The target is an ABM domain-containing protein from bacteria, and the binder is a nanobody, a single antibody domain that makes most of its contacts through three loops, CDR1 to CDR3. The site poses a mixed chemical problem. Its helices and loops carry acidic side chains close to arginines and a lysine, so a charge that suits one spot may be repelled a short distance away. Between these charged groups lie greasy patches of tryptophan, phenylalanine, valine, isoleucine and alanine, which reward close-fitting nonpolar side chains but give nothing back to a buried polar group left without a partner. A binder has to satisfy both kinds of surface at once, largely with one long CDR3. Every structure and every verdict below is computed, and no experiment stands behind any of them.

Target sequence: MEITNSGTILFRNTMRITDGRLDGFRHAIARAVAFAQENGPQLMVEVFVDEERMLAYSFQLYRDSDSIRTHWRLSDPYIREVMEHCTVQHFEVFGHPDADIVAALKTPDGGSFPFSVSPRLAGFNRFEKPGES

Starting nanobody: QVQLQESGGGLVQAGGSLRLSCAASGTSFRQILMGWYRQAPGKEREFVAAINWDGDTFYADSVKGRFTISRDNAKNTVYLQMNSLKPEDTAVYYCAVLLFERGLVIIQFYWGQGTQVTVSS

Modelled complex:
Amino acid sequence: MEITNSGTILFRNTMRITDGRLDGFRHAIARAVAFAQENGPQLMVEVFVDEERMLAYSFQLYRDSDSIRTHWRLSDPYIREVMEHCTVQHFEVFGHPDADIVAALKTPDGGSFPFSVSPRLAGFNRFEKPGES
Amino acid sequence: QVQLQESGGGLVQAGGSLRLSCAASGTSFRQILMGWYRQAPGKEREFVAAINWDGDTFYADSVKGRFTISRDNAKNTVYLQMNSLKPEDTAVYYCAVLLFERGLVIIQFYWGQGTQVTVSS
Repeated sequence: MEITNSGTILFRNTMRITDGRLDGFRHAIARAVAFAQENGPQLMVEVFVDEERMLAYSFQLYRDSDSIRTHWRLSDPYIREVMEHCTVQHFEVFGHPDADIVAALKTPDGGSFPFSVSPRLAGFNRFEKPGES
Repeated sequence: QVQLQESGGGLVQAGGSLRLSCAASGTSFRQILMGWYRQAPGKEREFVAAINWDGDTFYADSVKGRFTISRDNAKNTVYLQMNSLKPEDTAVYYCAVLLFERGLVIIQFYWGQGTQVTVSS
């Protein structure tokens, strides 16, 4: 059982899909997820869609702040492609990100999108370390 | 391309002060975040301080109260005032610029070549 002092960080990104862009969004998401699966540092990436509301929800679990920096550096073109088809409605961070991660998410006017950071209260995970299965 | 030039490093006695400067060129005035990272021998590079365009500041816990970051947007330059320096502050200090587009979280790190800060006992 992992102790509660885990450094993992969870992102929840709620995206509004632009009218007429659903197929483009699906293609961009598929490419971004495939890239992340092959090359990315995330412990988990899950993307869900509500087509009636034209909303999508991306959940990404990171081992630590360094892995977030790696994702941002490696995945920039794929993130840009996704954002051609949607806007961020709300961005949620759970855990204890380093101050530069928080700083990068904060904008001059309080956000072009709402975001929040919620510290860990309690939790665990059972993900195996890479190369141990 | 973004180019970063650090200056102001050197040797100082514990308890002393230094001021680092970093001039950025090749980027727009409205870049989002500039900051400082440091790397001691045998250690990983760590965050020190950052300042956004509006002047909001962010600090690593290890330097709060001792270091002050500031920005001159007209010169596209950031400064790190380091007071009450300790031997543990000895490192190569790197200026960084983090760019992202409005509506996206896209972080591009651009690094300077670094400036050595050495704090003697």

Residues are numbered sequentially along each chain, not by an antibody scheme. The starting nanobody is the first baseline, and the model finds no placement of it on the target that can be trusted.

The first mutant carries E to N at position 101, in the middle of CDR3, which replaces a negative side chain with a neutral polar one. The mutation is predicted to be harmless but also of no use, and the baseline stays as it is. Neither version has a reliable placement, so there are no contacts from which to explain the result.

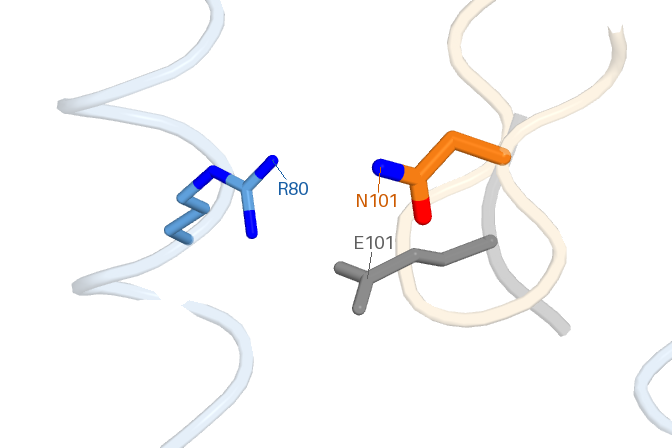
E101N on the nanobody, with the old side chain in gray, the new one in orange and the target's R80 in blue. The close-ups each come from a single predicted structure, whose polar contacts are dashed; some don't hold up in repeat predictions, and the text doesn't count them.

Two mutations come together in the next mutant: L to V at position 33 in CDR1, and I to V at position 107 in CDR3. Each trims a nonpolar side chain slightly. By the model, the pair is far more likely to bind, and it becomes the new baseline. The nanobody now has a trusted placement, in which V33 rests against the target's A103 and V107 touches the target's W72 and A104. The smaller side chains may simply fit better against this alanine-rich surface, but the two mutations are not separated, so neither can claim the gain.

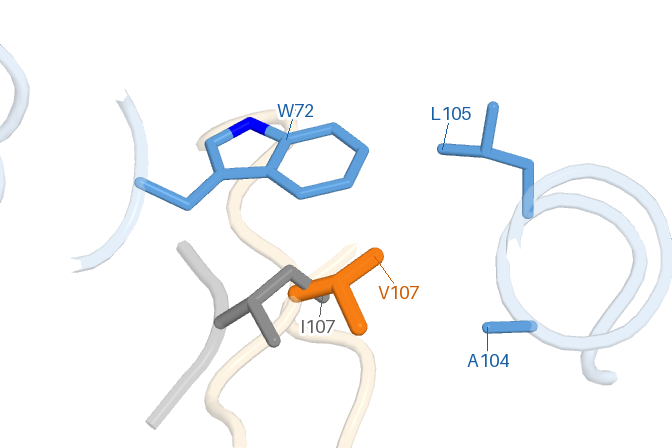
I107V on the nanobody, beside the target's W72, A104 and L105.

From this baseline, a mutant combines L to M at position 98 with F to Q at position 109, near the two ends of CDR3. The calculation strongly disfavors it, and the baseline is kept. L98 lies against the target's D100 and A104, and M98 keeps only A104. F109 covers the target's R69 and W72, whereas Q109 has no more than a weak contact with R73. Contacts from F47, A50 and W53 of the nanobody to the target's D98, D100 and K106 vanish as well. A likely reason is that a polar glutamine cannot replace an aromatic ring over W72, though the share of each mutation stays unknown.

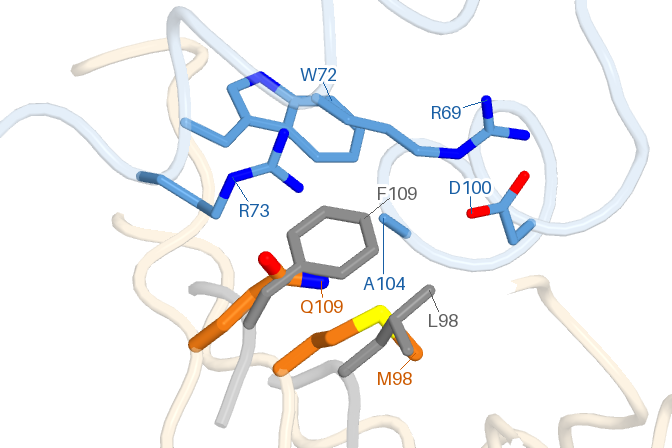
L98M and F109Q on the nanobody, near the target's R69, W72, R73, D100 and A104.

The mutation R to H at position 102, in the middle of CDR3, stands alone. It is predicted to impair binding severely, so the baseline does not change. R102 forms a salt bridge with the target's D109 and also lies against G111 and F113. H102 keeps a hydrogen bond to the backbone of D109 and touches S112, but the salt bridge is gone. F47 and A50 also lose their places on the target's D98 and D100, while E44 is relieved of its repulsion from D66. Histidine is shorter than arginine and mostly uncharged, which probably makes it a poor partner for D109.

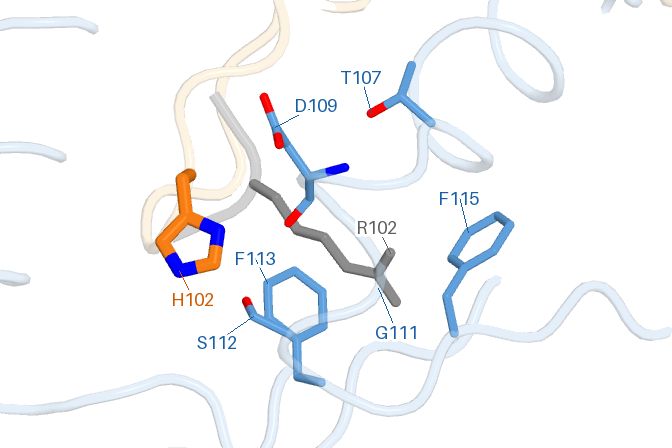
R102H on the nanobody, with the target's T107, D109, G111, S112, F113 and F115.

The next mutant replaces the same arginine with leucine, R to L at position 102, and adds V to D at position 105, further along CDR3. The predicted effect is strongly negative, and the baseline stands. The whole nanobody settles differently on the target. L102 has only a faint contact with M83, in place of the salt bridge to D109. V105 sits among the target's V88, F91 and F113; D105 instead meets F11, H71 and Q60, although its backbone still hydrogen-bonds to W72. New contacts appear in CDR2, including a salt bridge from D56 to the target's K106, yet they do not rescue the design. The plainest inference is that a negative charge is unwelcome in V105's greasy pocket, but the loss of R102 could be enough by itself.

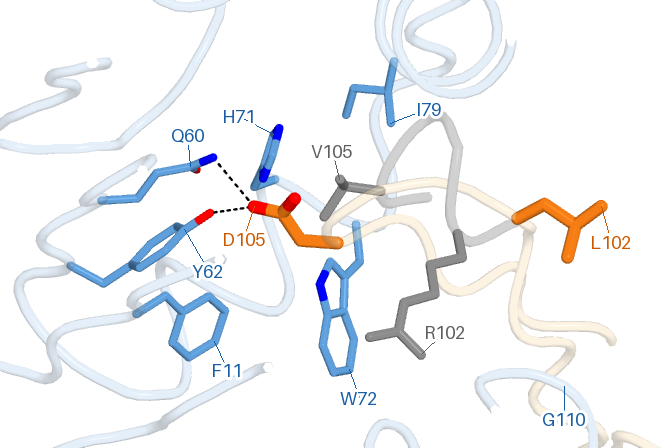
V105D and R102L, with the old nanobody laid onto the new placement and the target's F11, Q60, Y62, H71, W72, I79 and G110 drawn.

Positions 101 and 104 of CDR3 change together in a mutant with E to H and L to Y. By the model it is much less likely to bind, and the baseline carries on. E101 forms a salt bridge with the target's R80, which H101 replaces with a hydrogen bond. Y104 still covers the same two target residues as L104, R80 and M83. Away from the mutations, F47, A50 and W53 lose their contacts with the target. The missing negative charge opposite R80 may contribute, but the added bulk at 104 cannot be excluded.

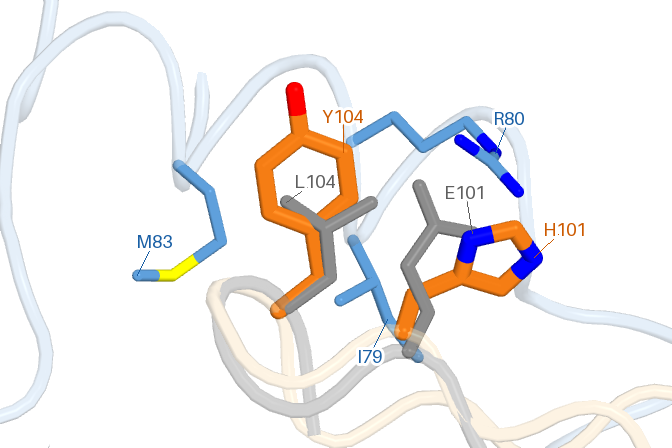
L104Y and E101H on the nanobody, facing the target's I79, R80 and M83.

In CDR2, the mutation F to W at position 58 exchanges one aromatic side chain for a larger one. It is predicted to be very harmful, and the baseline remains. The contacts at the position itself do not show why, since both F58 and W58 lie against the target's A99 and A103. What disappears is the support around it, from F47, A50 and W53 to D98, D100 and K106. Tryptophan's extra bulk may push the nanobody slightly away from the target here.

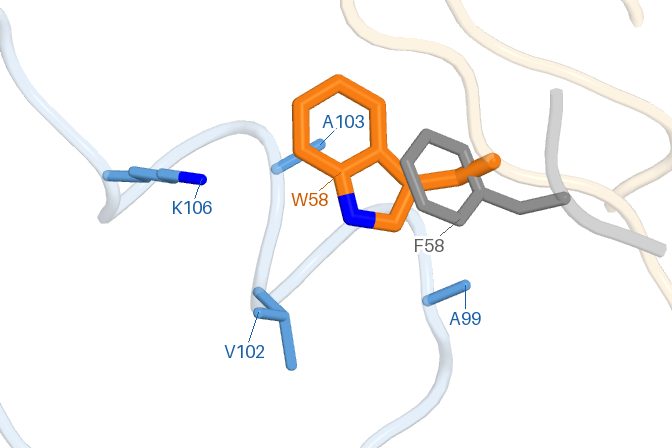
F58W on the nanobody, next to the target's A99, V102, A103 and K106.

A much smaller change, F to Y at position 100 in CDR3, adds a single hydroxyl group to the ring. Even so, the calculation disfavors it heavily, and the baseline is unchanged. F100 touches the target's A104, L105 and T107, and Y100 keeps the first two but not T107. The contacts of F47, A50 and W53 are lost too. The hydroxyl probably sits poorly in a largely nonpolar setting, where no hydrogen bond is seen to repay it.

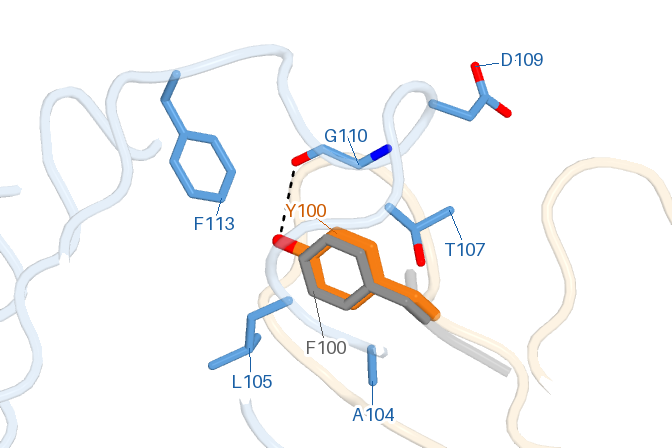
F100Y on the nanobody, with the target's A104, L105, T107, D109, G110 and F113.

One mutant joins A to L at position 50, in CDR2, with F to A at position 109, in CDR3. It enlarges one side chain and strips down another. The pair is predicted to impair binding badly, and the baseline is retained. L50 still meets the target's D100, as A50 does. A109 touches W72 but no longer reaches R69. The nanobody shifts on the target, L98 moves onto W72, and V33, F47 and W53 lose their contacts. Alanine is probably too small to do the work of a phenylalanine ring, but the bulk added at 50 may matter just as much.

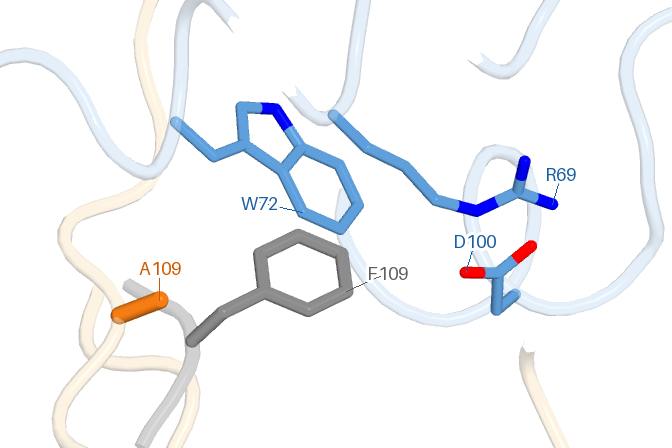
F109A on the nanobody, with the target's R69, W72 and D100.

Two neighbors in CDR3 change in the mutant with E to D at position 101 and R to F at position 102. The predicted effect is negative, and large; the baseline holds. D101 has no lasting contact with the target, whereas E101 is paired with R80. F102 lies against T107, G111 and F113 but has no charge to offer D109. L104 gains a contact with I79 and D54 one with P108, while F47 and A50 lose theirs. Aspartate has the same charge as glutamate on a shorter side chain, so reach may be what fails at 101, though the result belongs to the pair.

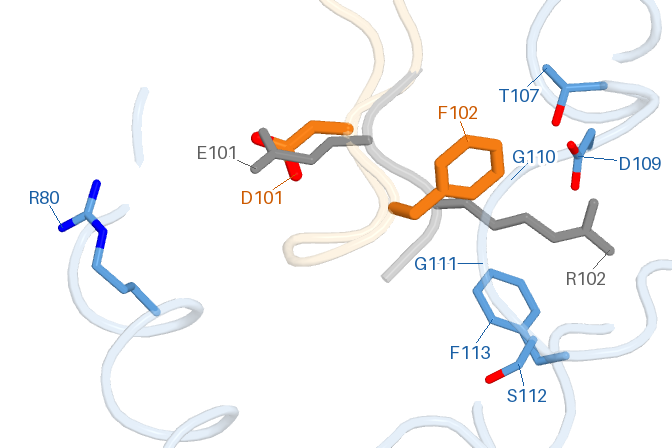
R102F and E101D on the nanobody, around the target's R80, T107, D109, G110, G111, S112 and F113.

At position 103, beside the arginine of CDR3, the mutation G to R gives a side chain to a residue that has none. This mutant is predicted to improve binding, and it replaces the baseline. G103 has only slight contact with the target's M83, V88 and F113. R103 makes a hydrogen bond to the backbone of M83, at the cost of lying near R80, which has the same positive charge. The new hydrogen bond seems to outweigh that repulsion.

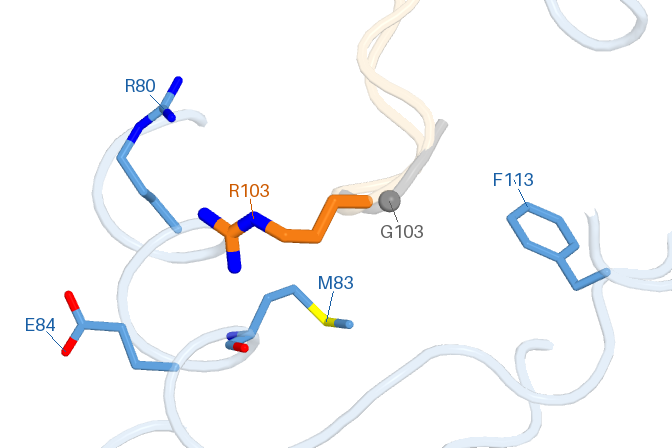
G103R on the nanobody, close to the target's R80, M83, E84 and F113.

With R103 in place, the mutation F to L at position 100 removes the aromatic ring there. The model rates this mutant less likely to bind, by a clear margin, and the baseline is not replaced. L100 keeps its contact with the target's L105 but loses those with A104 and T107. Nearby, R102 no longer touches D109 or hydrogen-bonds to the backbone of G111, and V33 comes away from A104. Leucine is nonpolar but lacks the broad flat face of phenylalanine, which may be what covers this patch.

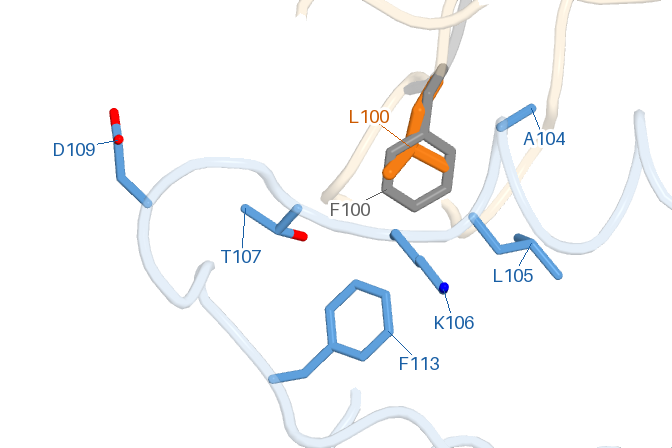
F100L on the nanobody, with the target's A104, L105, K106, T107, D109 and F113.

Position 58 in CDR2 returns with F to Y, which keeps the size of the ring nearly the same and adds a hydroxyl. The mutation is predicted to be neutral, so the baseline keeps F58. Both side chains rest on the target's A99 and A103. The hydroxyl apparently neither gains a partner nor gets in the way.

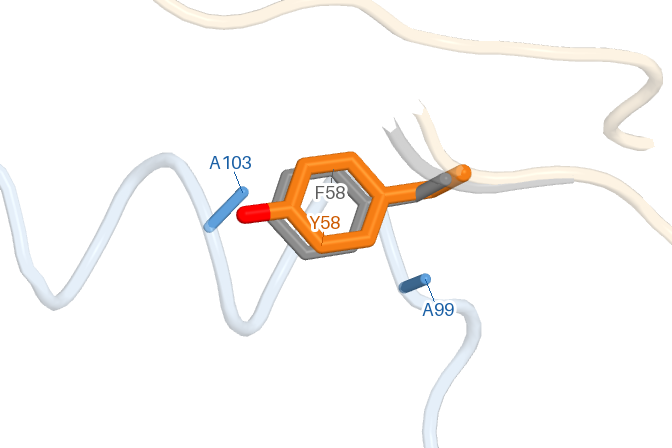
F58Y on the nanobody, against the target's A99 and A103.

The next mutant pairs L to I at position 98 with V to K at position 105, both in CDR3. It is strongly disfavored by the calculation, and the baseline stays. The model no longer places the nanobody reliably, so the new contacts cannot be read. The old ones show what is at stake: L98 on the target's D100 and A104, and V105 among V88, F91 and F113. Lysine's positive charge is an unlikely match for that nonpolar group, but the change at 98 may also contribute.

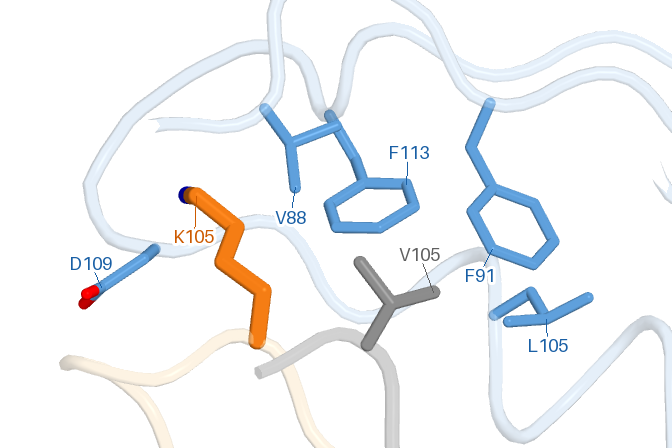
V105K on the nanobody, with the target's V88, F91, L105, D109 and F113.

R to L at position 102 appears again, now with L to E at position 104. This mutant, too, is far less likely to bind, by the model, and the baseline is kept. Again no dependable placement remains. In the baseline, R102 holds D109 through a salt bridge and hydrogen-bonds to the backbone of G111, while L104 covers the target's R80 and M83. Leucine at 102 can do neither of the arginine's polar jobs, which probably accounts for part of the loss; the part due to E104 is unclear.

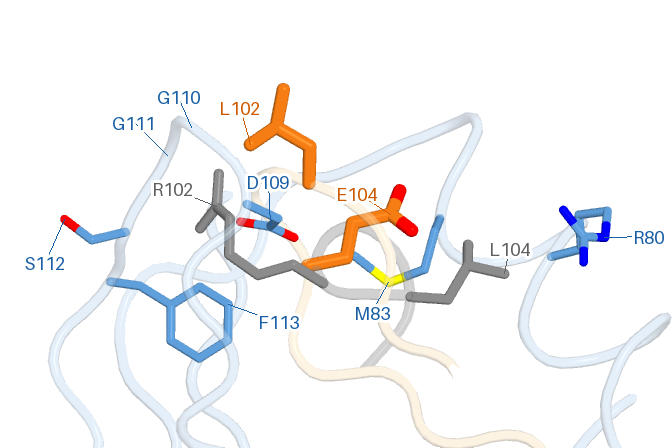
R102L and L104E, laid onto the placement of the earlier design, with the target's R80, M83, D109, G110, G111, S112 and F113.

Toward the end of CDR3, the mutation Q to F at position 108 swaps a polar side chain for an aromatic one. It is predicted to be very damaging, and the baseline stands. Q108 hydrogen-bonds to the target's D76. F108 still lies against D76 but has no polar group with which to bond it, a likely reason for the drop. W53 also loses its contacts with K106 and T107.

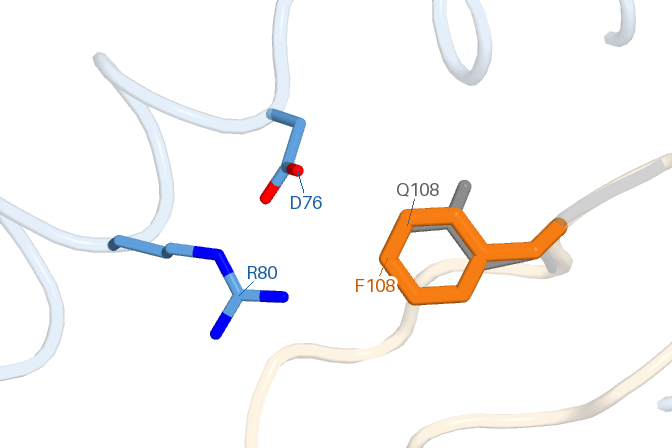
Q108F on the nanobody, beside the target's D76 and R80.

Position 98 is mutated by itself in the mutant with L to V, which shortens the side chain by one carbon. Binding is predicted to be greatly impaired, and the baseline is left as it was. V98 keeps no lasting contact with the target, whereas L98 reaches D100 and A104. V33, A50 and W53 also lose contacts, and a new one between I106 and R80 does not make up for them. Valine is probably too short to fill the space that leucine fills.

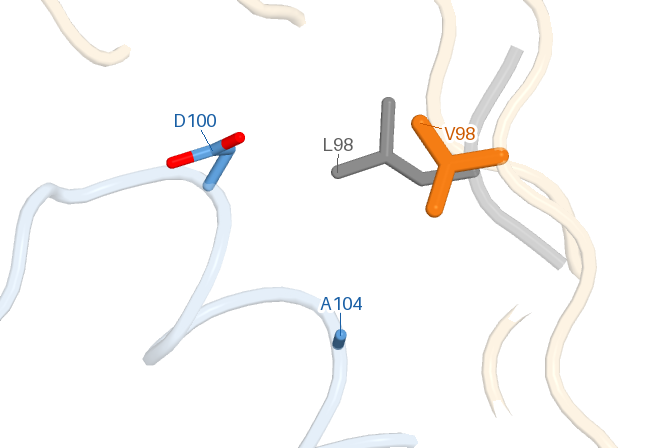
L98V on the nanobody, with the target's D100 and A104.

The best design overall is therefore the starting nanobody with three mutations, L33V, I107V and G103R. It is predicted to be far better than the start, and its modelled interface is one the model trusts.

Final nanobody: QVQLQESGGGLVQAGGSLRLSCAASGTSFRQIVMGWYRQAPGKEREFVAAINWDGDTFYADSVKGRFTISRDNAKNTVYLQMNSLKPEDTAVYYCAVLLFERRLVIVQFYWGQGTQVTVSS

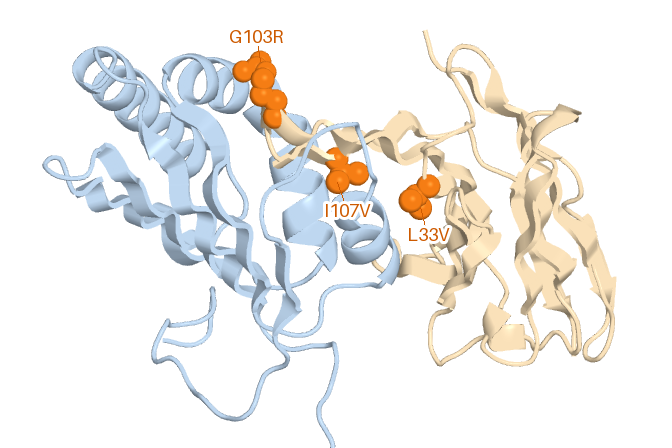
The whole final complex, with the target in pale blue, the nanobody in pale orange and the side chains that differ from the start, V33, R103 and V107, as orange spheres.

What this target wants, as far as the predictions go, is a CDR3 that alternates greasy and charged side chains in the right order. The clearest lessons come from mutations made alone. Position 98 favors leucine, which reaches D100 and A104; valine fails there, and methionine and isoleucine fare badly in combination with other changes. Position 100 favors a plain phenyl ring over A104, L105 and T107, since both an added hydroxyl and the loss of the ring are costly. Position 102 calls for arginine, to pair with D109; histidine fails alone, and leucine and phenylalanine fail in company. Arginine at 103 helps, apparently by bonding to the backbone of M83, and glutamine at 108 is favored over phenylalanine opposite D76.

Other positions are less certain because their mutations came in pairs. The predictions are consistent with a nonpolar side chain at 105, among V88, F91 and F113, and with an aromatic one at 109, over R69 and W72. Glutamate at 101 faces R80, and leucine at 104 covers R80 and M83, but no mutant tests either residue alone in a trusted placement. Valines at 33 and 107 are favored as a pair. In CDR2, position 58 accepts phenylalanine or tyrosine against A99 and A103, but not the bulkier tryptophan, while alanine at 50 is best left alone until a larger residue is tested there by itself.

The things to avoid follow from the same pattern: losing the positive charge that faces D109, placing a charge in the greasy pocket around V105, and assuming that a similar side chain will do. In several mutants a small change in one loop goes with lost contacts from F47, A50 and W53, so the predictions favor judging each mutation by the whole interface as well as by its own position.